User: What surface does this minibinder cover on its target, dUTP diphosphatase from Veillonella?

Target: MARTSTKKTQETEAITLNGEQVLIELLNDNAVIPEAKTDGAGCMDITIPMTVSVPPVTVQTKATEIPLGFKVVIPKGHTMRIQLRSSVGRDYPISLANIEGIVDEDFRGEVMLFVRNYSKHIVMLEQGMRVAQCWLEKTVPMTFVAGEVVEDTERGTESGSTGK

Starting binder: MSELEKEAKEFIEELKEFIEEAKKMSNEELVSPGIIKEYKYLFDVATEFAELLDDKELKELILEFVDVFQERFKEYHANQ

Backbone model:
Amino acid sequence: MARTSTKKTQETEAITLNGEQVLIELLNDNAVIPEAKTDGAGCMDITIPMTVSVPPVTVQTKATEIPLGFKVVIPKGHTMRIQLRSSVGRDYPISLANIEGIVDEDFRGEVMLFVRNYSKHIVMLEQGMRVAQCWLEKTVPMTFVAGEVVEDTERGTESGSTGK
Amino acid sequence: MSELEKEAKEFIEELKEFIEEAKKMSNEELVSPGIIKEYKYLFDVATEFAELLDDKELKELILEFVDVFQERFKEYHANQ
Repeated sequence: MARTSTKKTQETEAITLNGEQVLIELLNDNAVIPEAKTDGAGCMDITIPMTVSVPPVTVQTKATEIPLGFKVVIPKGHTMRIQLRSSVGRDYPISLANIEGIVDEDFRGEVMLFVRNYSKHIVMLEQGMRVAQCWLEKTVPMTFVAGEVVEDTERGTESGSTGK
Repeated sequence: MSELEKEAKEFIEELKEFIEEAKKMSNEELVSPGIIKEYKYLFDVATEFAELLDDKELKELILEFVDVFQERFKEYHANQ
């Protein structure tokens, strides 16, 4: 389903998803379903649905929020990761505020980018620009148990070392 | 008052006038290359004055300036 209108969402047709499919709801006419740029791409490109101006961090330390115009349902046992496209990271003086976006399986809000501009000048990102990319990763469930950590390995407390 | 401070005050009035114009512009004019160029230019000059003078009120005006343009960009794309 390459494009979804509000009329199509009202048809009550059941959508059956397999374990790696991501349901997506477009929230406006300019929103774009992420697409792979090549057959061998491991990531899907994310297009911004509106023009955004990003002031420098010297003016605004709070990240600039870019609504992507869609919501997603991430399949159980997965997270979706988001990074800037390499060309954007190379050619624009911006970065994601959280380095990498993480969309958890229980998140139901609009997907957002949070960007900071490290130049002295305002950065313009135009509607239709492929700014970011995303991919799906399997999540290993984790539960913390509080306790005392004892030094019972050869590495012990050394960091950045691969050996004794 | 230093000459720099006098220049900043004159610029601030020009900036405020442009902000008010931006609120009233048509959507097509707002995104025109000429207006985008003026927006970027006035932003650069405003930030230079704000940095040199450490002027809190001008820094707040700069954020308002950006917010006005963001609101207008939202309107433009909503009406495409």

Advisor: Its third and fourth helices cover strands and loops, mainly around the target's Met50 to Gln60 and His121 to Gln127. All structures and outcomes here are computed, not measured. Each variant is compared with the template, the best design so far.

User: Binder Ala78 has no steady contact. Does Ala78Met improve or worsen binding?

Advisor: It is predicted to improve it, and becomes the template. Met78 reaches target Asn28, Pro49, Met50 and Pro67, probably covering a largely nonpolar patch that alanine is too short for.

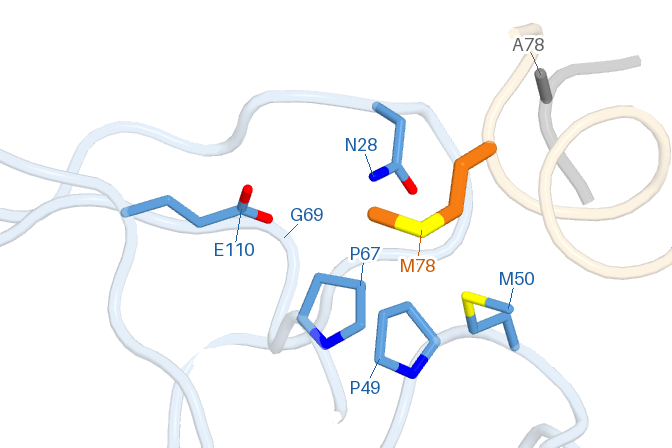
Ala78Met near target Pro49, Met50 and Pro67, with the old side chain gray, the new orange and target residues blue. Only one of the repeated predictions is pictured each time, with dashes for its possible hydrogen bonds; some don't hold up in repeat predictions, and the text doesn't count them.

User: Phe43 touches target Pro55, Pro56, Val59 and Ile122, while His77 touches Asn30, Met50, Thr51 and Gln127. Does Phe43Met + His77Leu strengthen binding?

Advisor: No, predicted binding gets much weaker. Met43 keeps only Ile122, and Leu77 only Asn30 and Met50. Both sites may prefer rings, though their effects cannot be separated.

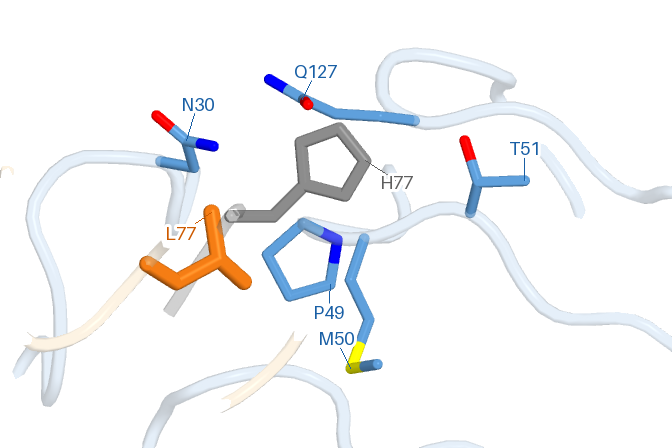
His77Leu near target Asn30, Met50 and Thr51.

User: What consequence does Phe43His + His77Tyr have at those same sites?

Advisor: Modelled binding becomes stronger, and both substitutions enter the template. His43 retains target Pro55, Pro56 and Ile122. Tyr77 keeps histidine's partners and hydrogen-bonds to Thr51. Rings that combine packing with polar groups may suit these sites, but neither earns the credit alone.

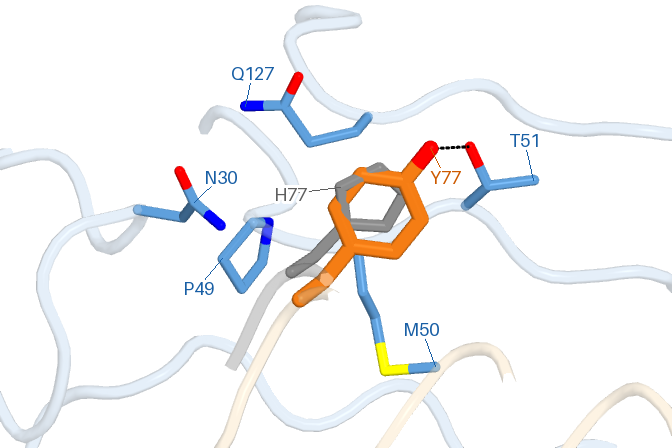
His77Tyr near target Met50, Thr51 and Gln127.

User: Asp44 hydrogen-bonds to target His121 and the Ile122 backbone. What is the expected effect of Asp44Thr + Tyr77Asp?

Advisor: It is expected to diminish binding sharply, leaving no reliable pose. Aspartate probably cannot replace the ring against target Met50, and threonine may miss Asp44's bonds.

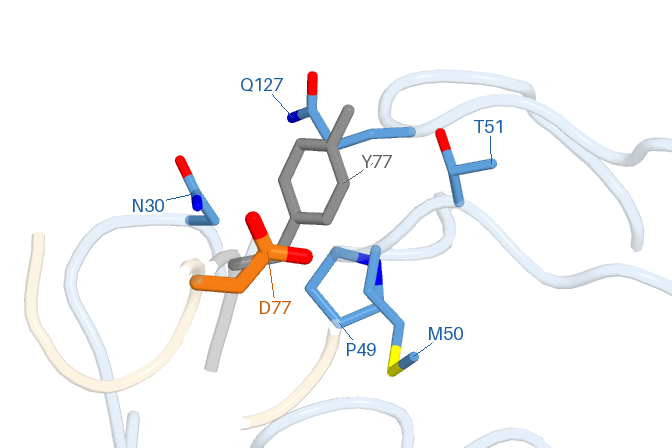
Tyr77Asp overlaid on the template's pose, near target Met50 and Thr51.

User: Gln70 hydrogen-bonds to target Ser53 and its backbone, while Gln80 has no steady partner. Is Gln70Glu + Gln80Ile better or worse?

Advisor: Far worse in the prediction, with no trustworthy placement. Glutamate lacks the amide's hydrogen-bond donor and could bury a charge, although Ile80 may contribute too.

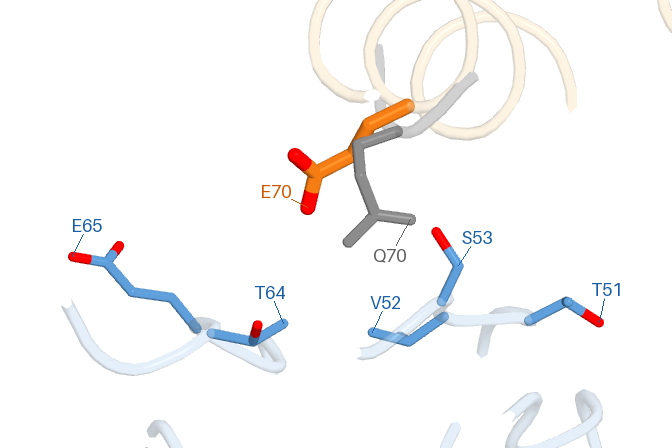
Gln70Glu overlaid on the template's pose, near target Val52 and Ser53.

User: Lys40 lies against target Ile122 and Met124, and Met78 against Pro49, Met50 and Pro67. Does Lys40Glu + Met78Lys strengthen binding?

Advisor: No, computed binding gets far weaker, and the pose is uncertain. Lys78 would bring charge to a nonpolar patch, a plausible cost that cannot be separated from the charge reversal at 40.

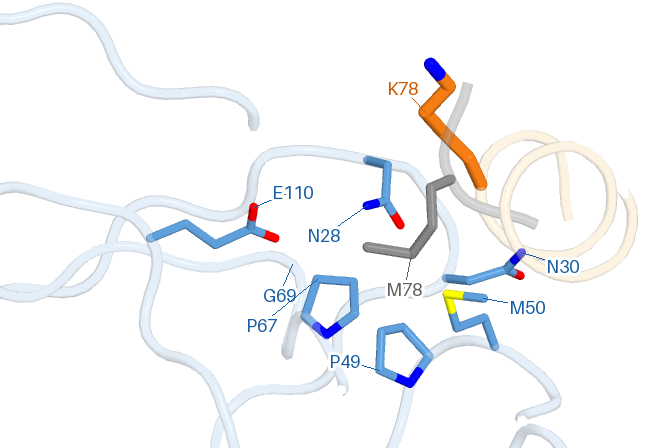
Met78Lys overlaid on the template's pose, near target Pro49, Met50 and Pro67.

User: What does Asp44Asn do, given aspartate's bonds to target His121 and Ile122?

Advisor: Predicted binding is essentially unchanged, so the template stays. Asn44 loses the His121 hydrogen bond but keeps that contact and the Ile122 backbone bond. The negative charge appears dispensable.

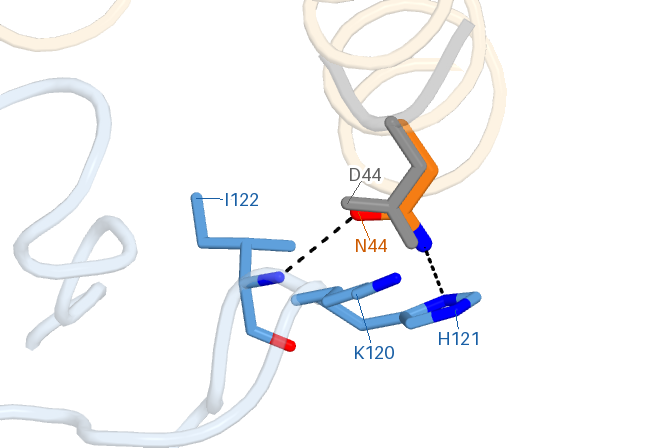
Asp44Asn near target His121 and Ile122.

User: Phe73 rests on target Thr51 and Met124. What should I expect from Phe73His?

Advisor: Expect greatly diminished binding. His73 only grazes target Met50, Thr51 and Met124, and binder Gln70 loses part of its hold on Ser53. This lone substitution suggests the site needs a larger, more hydrophobic ring.

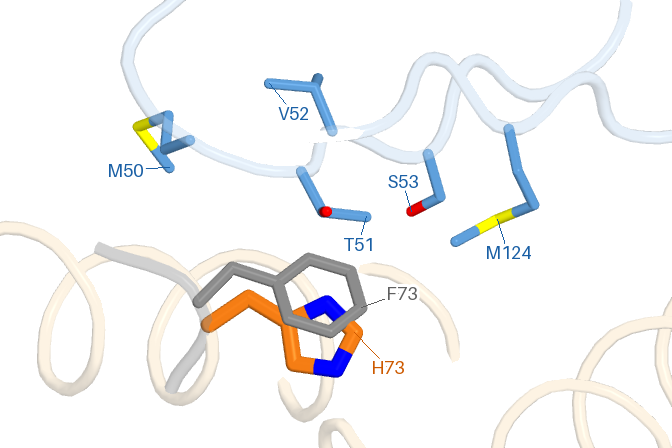
Phe73His near target Thr51 and Met124.

User: Binder Glu51 hydrogen-bonds to target Thr58. Does Glu51Gly + Phe73Leu improve or worsen binding?

Advisor: It is predicted to worsen it greatly. Gly51 loses that bond, and Leu73 reaches target Thr51 but not Met124. Leucine may be too small to span them, and glycine may also loosen the helix.

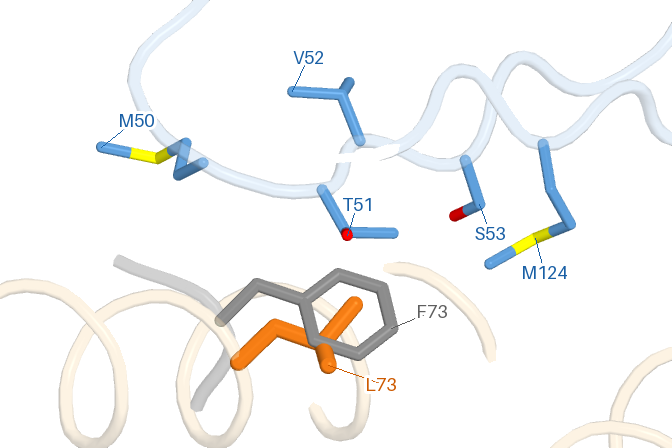
Phe73Leu near target Thr51 and Met124.

User: Does Glu51Arg + Gln70Glu, changing the partners of target Thr58 and Ser53, strengthen binding?

Advisor: No, modelled binding gets much weaker, without a dependable pose. Both variants containing Glu70 behave this way, which casts suspicion on it without isolating it.

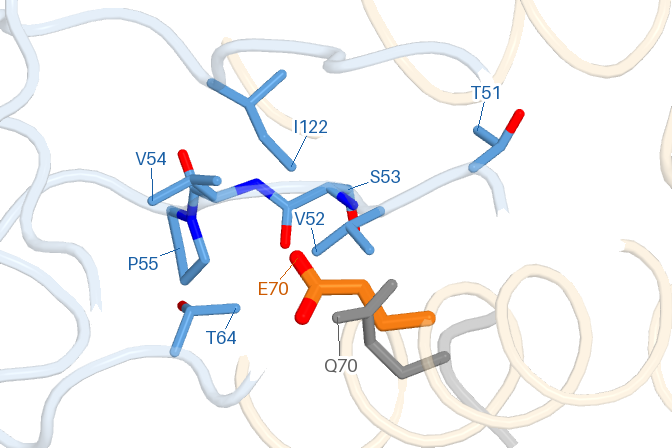
Gln70Glu overlaid on the template's pose, near target Val52, Ser53 and Pro55.

User: What follows from Lys40Pro + Gln70Asn, where the old residues meet target Ile122, Met124 and Ser53?

Advisor: Predicted binding becomes weaker. Pro40 keeps only Met124, while Asn70 preserves the Ser53 hydrogen bonds but loses the packing. The shorter amide may fit less snugly, or proline may distort the helix.

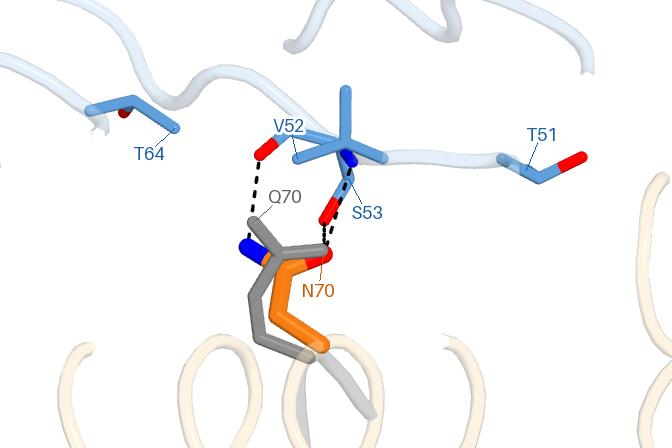
Gln70Asn near target Val52 and Ser53.

User: Lys40 and Asp44 both contact target Ile122. What is expected of Lys40Arg + Asp44Leu?

Advisor: It is expected to diminish binding greatly. Arg40 touches only target Met124 and Leu44 only His121, despite a new salt bridge from binder Glu51 to target Lys120. Leucine's side chain cannot make the Ile122 backbone bond that aspartate and asparagine share, which may matter.

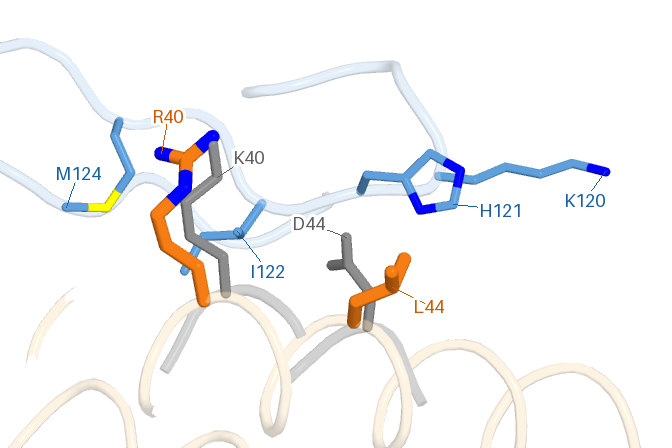
Asp44Leu + Lys40Arg near target His121, Ile122 and Met124.

User: Glu51 bonds to target Thr58, and Met78 covers the patch around Pro49. Is Glu51Arg + Met78Ile better or worse?

Advisor: Neither; it looks neutral in the prediction, so the template stays. Arg51 has no steady contact, and Ile78 touches target Asn28, Pro49 and Met50. The Thr58 bond seems optional, and another hydrophobic residue apparently serves at 78.

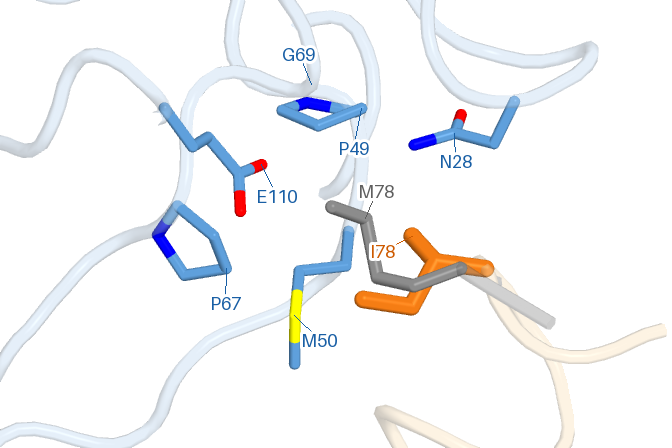
Met78Ile near target Asn28, Pro49 and Met50.

User: Gln70 holds target Ser53, and Phe73 spans Thr51 and Met124. Does Gln70Phe + Phe73Val strengthen binding?

Advisor: No, computed binding gets far weaker, with no credible pose. Phenylalanine cannot supply the amide's hydrogen bonds, and valine probably leaves a gap. Either could be responsible.

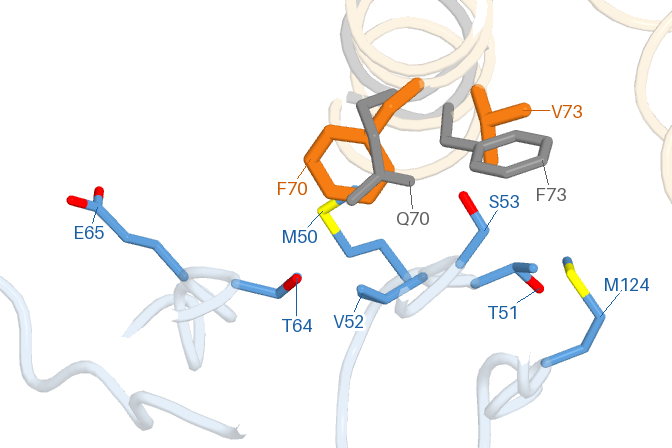
Gln70Phe + Phe73Val overlaid on the template's pose, near target Thr51, Ser53 and Met124.

User: Ile36 just brushes target Met124, while Lys40 lies against Ile122 and Met124. What consequence does Ile36Lys + Lys40Ala have?

Advisor: Predicted binding becomes stronger, and both substitutions are kept. Lys36 rests on target Met124 and forms a salt bridge with Glu126, while Ala40 only skims Ile122. The charge pair may explain the gain, though it is not isolated. Lys40's packing seems replaceable.

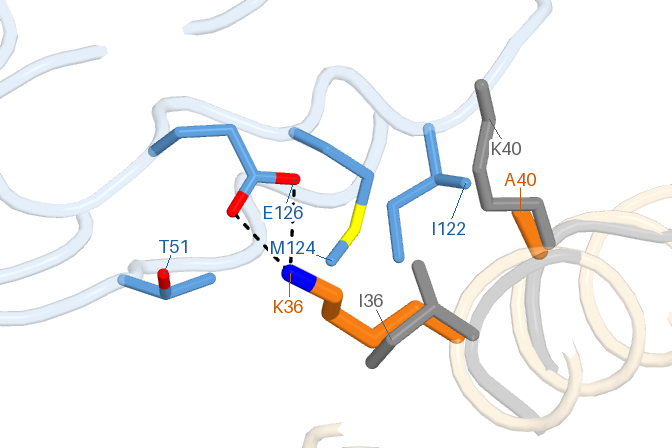
Ile36Lys + Lys40Ala near target Ile122, Met124 and Glu126.

User: Which design is best overall?

Advisor: That one, carrying Ile36Lys + Lys40Ala + Phe43His + His77Tyr + Ala78Met. It is predicted to bind far better than the start, with a confidently modelled interface.

Final binder: MSELEKEAKEFIEELKEFIEEAKKMSNEELVSPGIKKEYAYLHDVATEFAELLDDKELKELILEFVDVFQERFKEYYMNQ

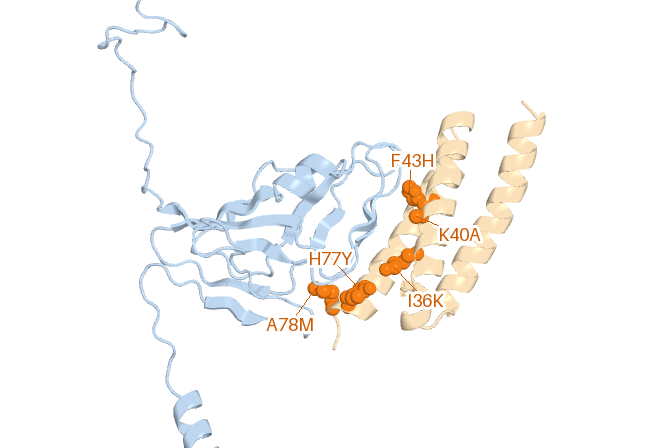
The final complex, with the target pale blue, the binder pale orange and side chains that differ from the start as orange spheres.

User: What does this target want from a binder?

Advisor: On the fourth helix, the predictions favor glutamine at 70 to hydrogen-bond with target Ser53, phenylalanine at 73 across Thr51 and Met124, tyrosine at 77 against Met50 and Thr51, and methionine or isoleucine at 78 over Pro49 and Met50.

On the third, they favor lysine at 36 near target Glu126, paired with alanine at 40, a ring at 43 against Pro56 and Ile122, and aspartate or asparagine at 44 for the Ile122 backbone. Binder Tyr39, Thr47, Leu63, Val66 and Lys74 also make contacts but are untested.

The predictions argue most directly against histidine at 73. From paired substitutions, they also discourage smaller aliphatic residues there, replacing Gln70, removing the rings at 43 and 77, charge at 78, threonine or leucine at 44, and proline or glycine within the third helix.